Designing a minibinder against a Eubacterium helix-turn-helix protein

The target is a helix-turn-helix domain-containing protein from Eubacterium.

Target sequence: MFSDLVRHTQIDTKITQVELAEKLGIAQGHLSRDLKKDDFKESRMREIAEALGCELVIELRPKSTES

Starting binder sequence: HNSFGLSKKELKEYKKIMKKYKPKVIKAKSKKELEKIAKPMIKEVKKELPDEGKKLKKEVMALIAYLDYEDLKYNLIAIANRVIDQ

Co-folded model of the target and the binder:
């Protein structure tokens, strides 16, 4: 889910939830609750990705057998 | 100068402290354990780098206030990496 991706991305980008909330212009408690709920619209996911210094990529891959 | 505005000596000391505590954070198995690790970490940073220690304490206490074990662990690792990778 997207919240898990955010958590893992924070390690690589070295951005804490305090910093992320500041970049998004919201209270940390608000961001903490949103991440636990893990029910984001795509536009919000793109805003979060931008604040992390990342590009959001969404893919649909045909189900196939790996070689 | 680095993104913290610290001298080379100050940054080296900050990295040394974070390298000491990062493995302890990784090994921790509860929020209580993470809090017990964070306390001496903040104290050591405040001793060597008073202004950075104040900033660190403020951020870590805010994280503790809202995060459960797993989220707090990830965020403390992010803090350590932010320093170490300078």
């Amino acid at each position: 889910m997207f919240s898990d991706l955010v958590r893992h991305t924070q390690i690589d980008t070295k951005i804490t939830q305090v910093e992320l909330a500041e970049k998004l212009g919201i209270a940390q408690g608000h961001l903490s609750r949103d991440l636990k709920k893990d029910d984001f619209k795509e536009s919000r996911m793109r805003e979060i990705a931008e604040a992390l210094g990342c590009e959001l990529v969404i893919e649909l891959r045909p189900k196939s057998t790996e070689s | 100068h680095n993104s913290f505005g610290l001298s080379k000596k100050e940054l080296k000391e900050y990295k040394k402290i974070m390298k000491k505590y990062k493995p302890k954070v990784i090994k921790a198995k509860s929020k209580k354990e993470l809090e017990k690790i964070a306390k001496p970490m903040i104290k050591e940073v405040k001793k060597e780098l008073p202004d950075e220690g104040k900033k660190l304490k403020k951020e870590v206490m805010a994280l503790i206030a809202y995060l459960d074990y797993e989220d707090l662990k990830y965020n403390l690792i992010a803090i350590a990496n932010r320093v170490i990778d300078q």

All structures and binding effects described here are computed, not measured.

1. The first candidate makes the mutations D71S and R82N, removing two charges from binder helix 4. The starting design has no reliable placement on the target, so the original contacts are unknown. The candidate ranks worse. It cannot be placed either, which leaves the result unexplained.

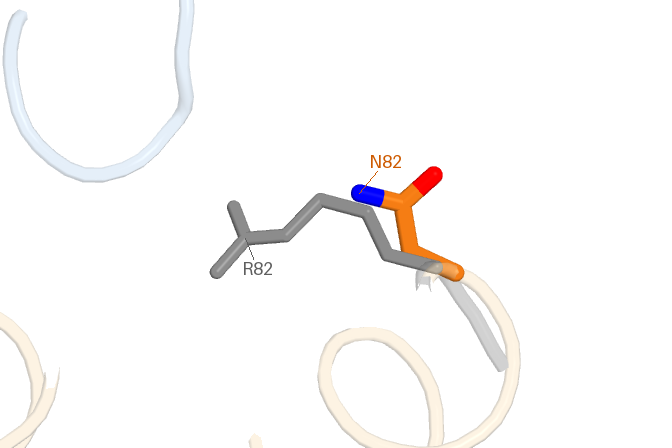
R82N with the two binders overlaid, old side chain gray and new orange; target residues, blue in close-ups, are too distant to appear here. Dashes in these pictures mark polar contacts in a single prediction; the text follows the consensus of the predictions, so the two can differ.

2. Again from the start, E59W adds a large ring to helix 3, while Y74L removes one from helix 4. Neither original residue has assignable contacts. The pair is computed to be unfavorable, and the binding geometry remains too uncertain to suggest why.

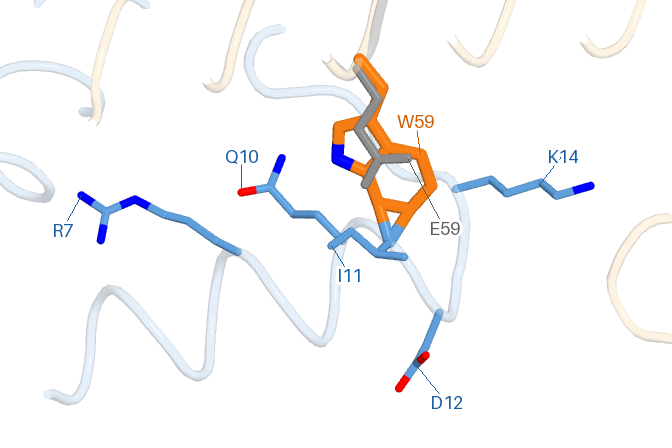
E59W in an overlay of the binders, with target R7, Q10, I11, D12 and K14.

3. A78R and D85L make helix 4 more positive, at positions whose partners are likewise unknown. This candidate ranks worse and yields no dependable complex. The starting sequence remains the working design.

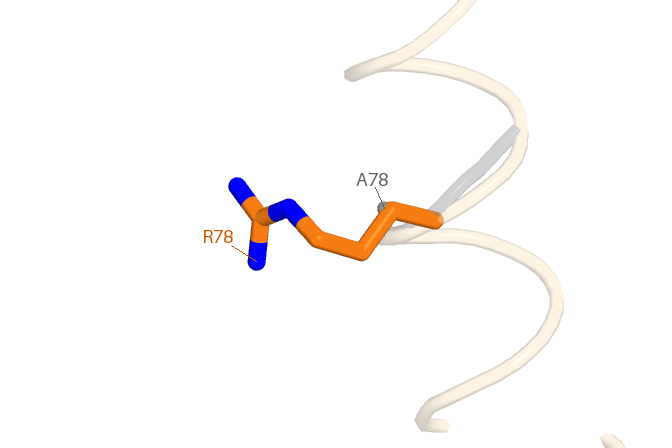
A78R in an overlay of the binders, with no target residue near enough to draw.

4. S3A and L67F change two binder loop residues, neither with established contacts. The result ranks far better and becomes the working design. The binder now has a defined position, with F67 against target Q17, Q28 and S32, while A3 makes no lasting contact. The broad phenyl ring probably helps seat the binder on these polar side chains, although neither mutation is tested alone.

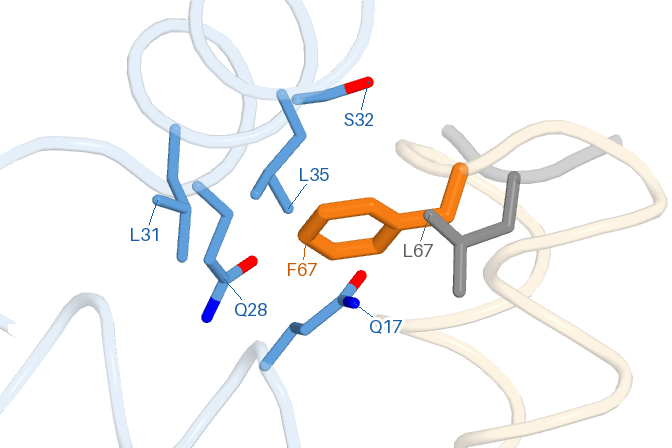
L67F among target Q17, Q28, L31, S32 and L35.

5. L63M alters a helix 3 residue resting on target V18. N81L replaces a helix 4 amide that hydrogen-bonds to the backbone of target I11 and touches target K14. Together they are computed to be strongly unfavorable, and the placement becomes uncertain. Leucine's side chain cannot make that hydrogen bond, and flexible methionine may fit the valine less well.

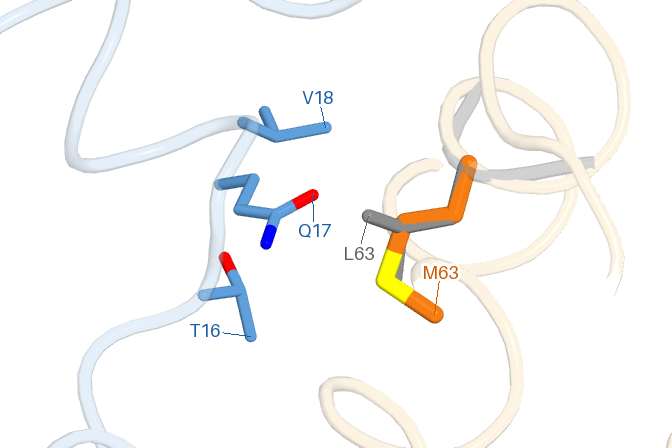
L63M superimposed on the working design, beside target T16, Q17 and V18.

6. P40G changes a helix 2 residue with no persistent target contact. E70I, in helix 4, replaces a glutamate lying against target R7 but also near the negative target D4. The candidate ranks better, and both mutations enter the working design. I70 still touches R7, so it plausibly keeps the packing while relieving charge repulsion. A contribution from P40G cannot be excluded.

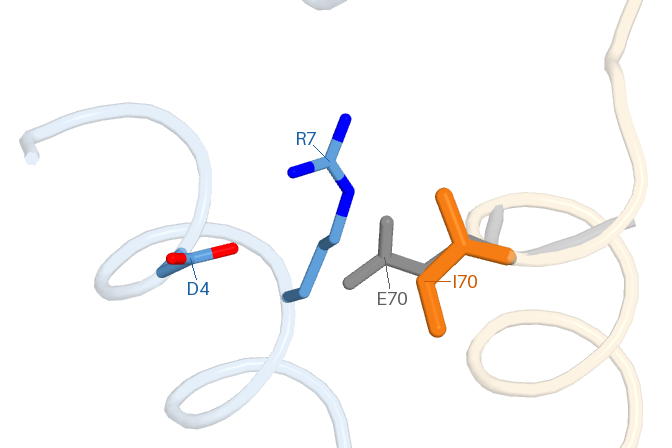
E70I beside target D4 and R7.

7. F67S removes the ring lying on target Q17, Q28 and S32, and N81V removes the amide bonded to the target I11 backbone. This pair ranks far worse. S67 only grazes Q17 and Q28, while V81 touches target K14 but lacks the hydrogen bond. Binder D71, N75 and A78 also lose contacts, and new ones from binder A62 and I77 apparently do not compensate.

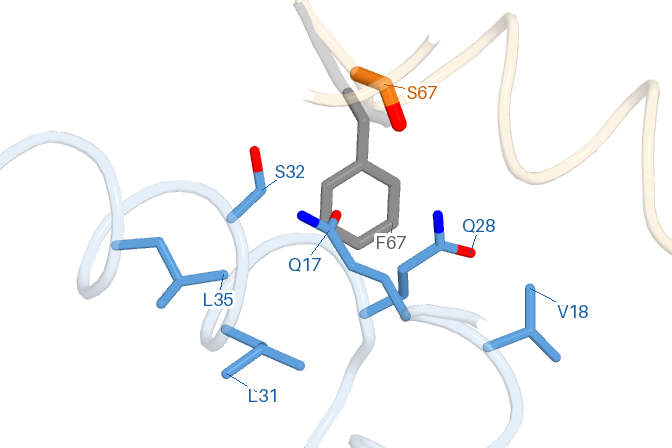
F67S with target Q17, V18, Q28, L31, S32 and L35.

8. L63F enlarges the residue touching target V18, and A78S adds a hydroxyl where helix 4 meets target Q10 and K14. The combination is computed to be highly unfavorable, with no trustworthy docking. The ring may crowd the valine, or the hydroxyl may be costly to bury.

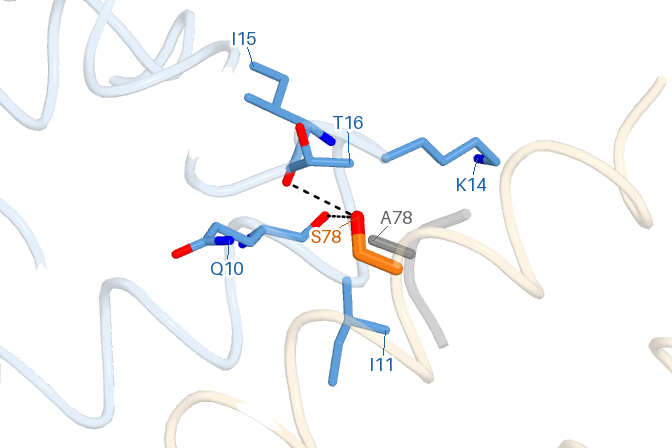
A78S near target Q10, I11, K14, I15 and T16.

9. E48K reverses a helix 2 charge that has no stable target partner, while F67S again takes the ring off target Q17, Q28 and S32. The candidate ranks far worse. K48 stays unengaged, S67 makes only glancing contact, and binder D71, N75 and A78 lose the same contacts as in candidate 7. The repeated pattern suggests that F67 also helps hold helix 4 in position.

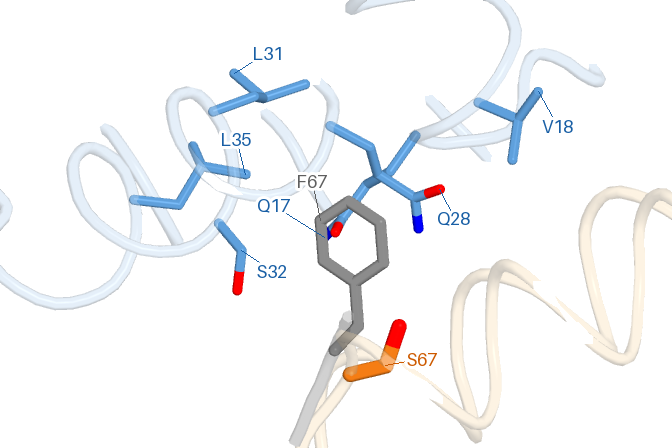
F67S facing target Q17, Q28, S32 and their neighbors.

10. I70R puts a positive charge on the residue touching target R7. N81K puts another on the residue that contacts target K14 and the I11 backbone. These mutations are computed to be very unfavorable, and no clear binding arrangement emerges. Repulsion from the two basic target residues is a reasonable explanation, along with the lost backbone bond.

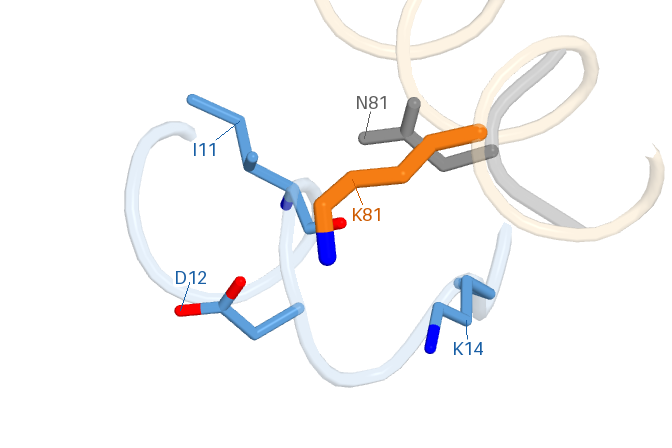
N81K superimposed on the working design, near target I11, D12 and K14.

11. D71V removes a salt bridge to target R7 and a hydrogen bond to target Q17, while N81Q lengthens the amide that reaches the target I11 backbone. The result ranks far worse and cannot be reliably docked. Valine offers neither polar interaction, and glutamine's extra carbon may misalign an otherwise suitable group.

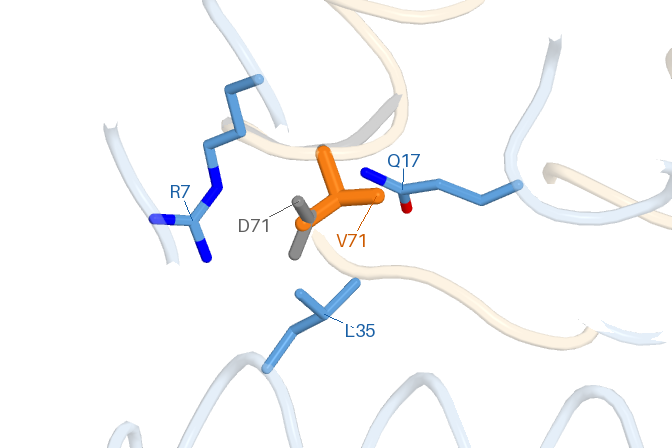
D71V superimposed on the working design, with target R7, Q17 and L35.

12. L63M, at the contact with target V18, is now paired with R82Y. Binder R82 forms a salt bridge with target E19 and a hydrogen bond to the target K14 backbone. The pair is computed to be strongly unfavorable, leaving the new contacts undetermined. Tyrosine lacks the charge to pair with E19, though methionine may share responsibility.

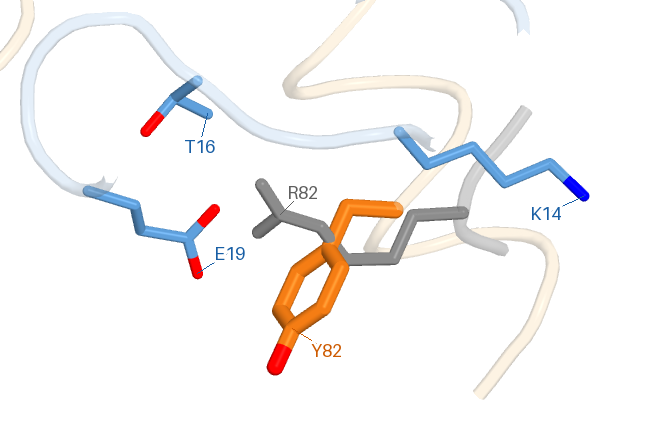
R82Y beside target K14, T16 and E19.

13. F67Q swaps the ring on target Q17, Q28 and S32 for an amide, and D85T removes a helix 4 salt bridge to target K14. Against the working design, this ranks far worse. The binder has no settled position, perhaps because it gives up ring packing and charge pairing at once.

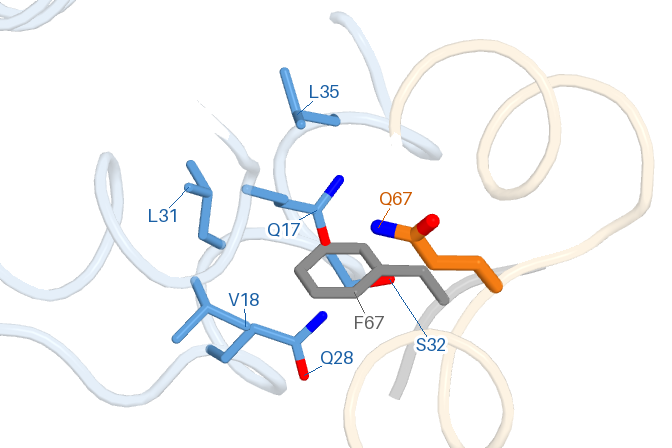
F67Q among target Q17, V18, Q28, L31, S32 and L35.

14. L63M changes the leucine on target V18, and F67Y adds a hydroxyl to the ring on target Q17, Q28 and S32. Both are chemically conservative, yet the candidate ranks far worse, with no dependable placement. Candidates 5 and 12 share L63M and behave alike, which casts suspicion on methionine without isolating it.

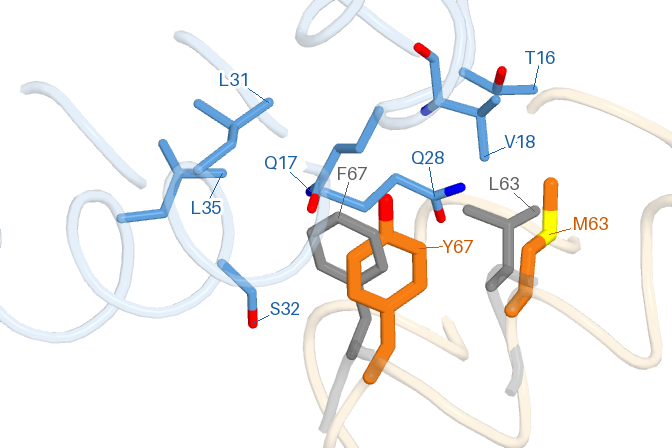
F67Y and L63M with target T16, Q17, V18, Q28, L31, S32 and L35.

15. D71Q neutralizes the aspartate linking target R7 and Q17. One helical turn away, N75L removes an amide that hydrogen-bonds to target Q10 and Q17, including the latter's backbone. The change is computed to be highly unfavorable, and the complex is poorly defined. These short polar side chains probably form a network that neither replacement can reproduce.

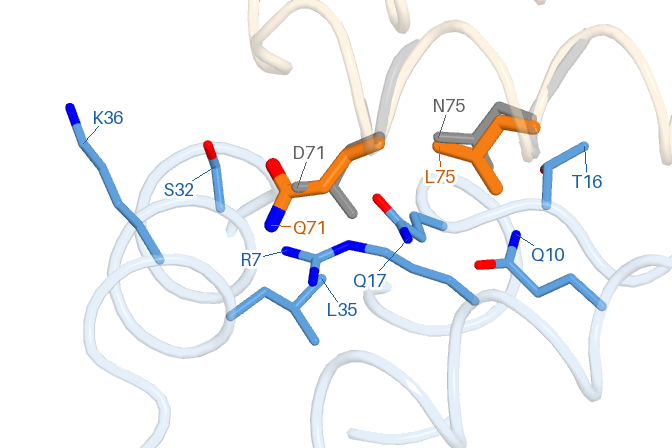
N75L and D71Q superimposed on the working design, with target residues including R7, Q10 and Q17.

16. E59L replaces a helix 3 glutamate that hydrogen-bonds to target T16 and touches target V18. F67Y accompanies it at the contact with target Q17, Q28 and S32. The candidate ranks worse. L59 keeps the packing but loses the hydrogen bond, while Y67 lies on Q17 and S32 and bonds to Q28 and the Q17 backbone. The added bonds may not repay the loss at T16 or the cost of burying a hydroxyl. Since tyrosine permits a defined complex here, L63M looks more responsible for candidate 14.

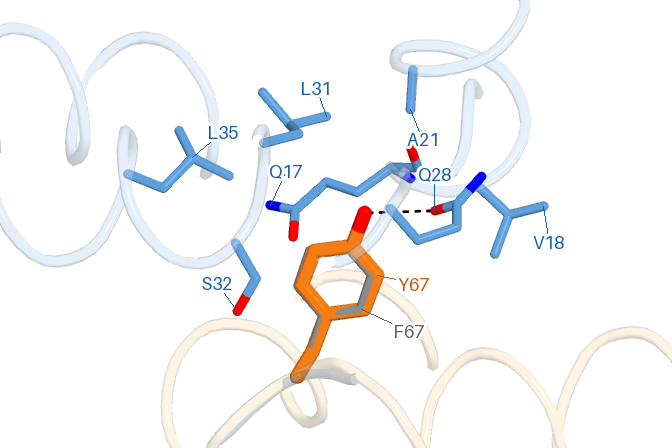
F67Y near target Q17, V18, A21, Q28, L31, S32 and L35.

17. F67M puts a flexible chain in place of the ring on target Q17, Q28 and S32. Y74W enlarges a helix 4 residue that lies against target R7, H8 and I11 and hydrogen-bonds to H8. This combination ranks far worse, and its contacts cannot be assigned. Methionine lacks a flat face, and tryptophan may be too bulky or unable to replace the tyrosine's bond.

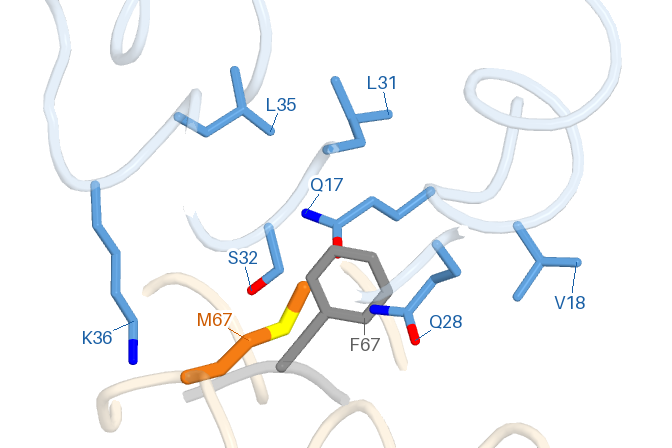
F67M with target Q17, Q28, S32 and surrounding residues.

18. D68T removes a salt bridge from a binder loop to target K36, and R82H shortens the residue reaching target E19 and the K14 backbone. The pair is computed to be unfavorable. T68 only brushes target S32, and H82 touches K14 without either polar link. Packing of binder Y66 on target G29 and of binder D71 on target R7 also disappears. The missing salt bridges are a likely cause.

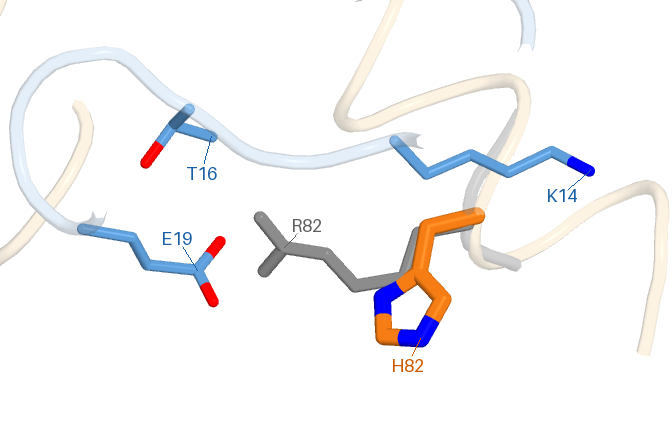
R82H beside target K14, T16 and E19.

The best design overall is candidate 6, which carries S3A, P40G, L67F and E70I. It ranks far better than the start and has a confidently predicted interface.

Final binder sequence: HNAFGLSKKELKEYKKIMKKYKPKVIKAKSKKELEKIAKGMIKEVKKELPDEGKKLKKEVMALIAYFDYIDLKYNLIAIANRVIDQ

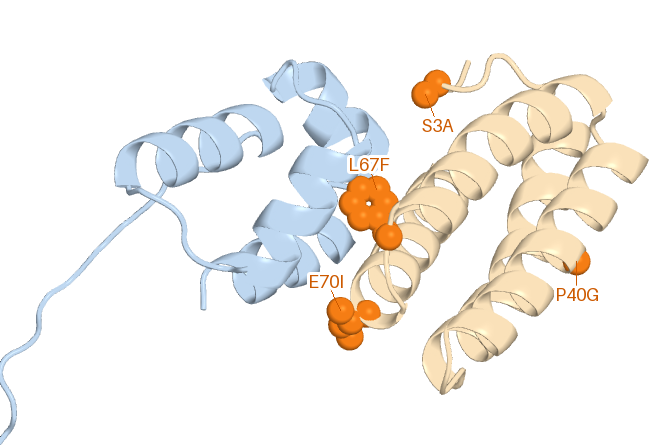
The final complex, with the target pale blue, the binder pale orange and side chains that differ from the start as orange spheres.

For this target, the predictions favor an aromatic ring at binder position 67, with phenylalanine against target Q17, Q28 and S32. Nearby, they favor retaining binder L63 on target V18, E59 bonded to target T16, and D68 paired with target K36. Binder Y66 adds packing on target Q28 and G29, though it is never varied.

Along helix 4, the modelled preference is for an uncharged I70 near target D4, a small A78, and Y74 against target H8 and I11. Binder D71, R82 and D85 complement the charges of target R7, E19 and K14, respectively, while the short amides N75 and N81 reach the target backbone.

Because the mutations come in pairs, these individual preferences remain inferences. Overall, the predictions argue against removing the ring at 67, reshaping L63, placing like charges together, or trading hydrogen-bonding side chains for hydrophobic ones.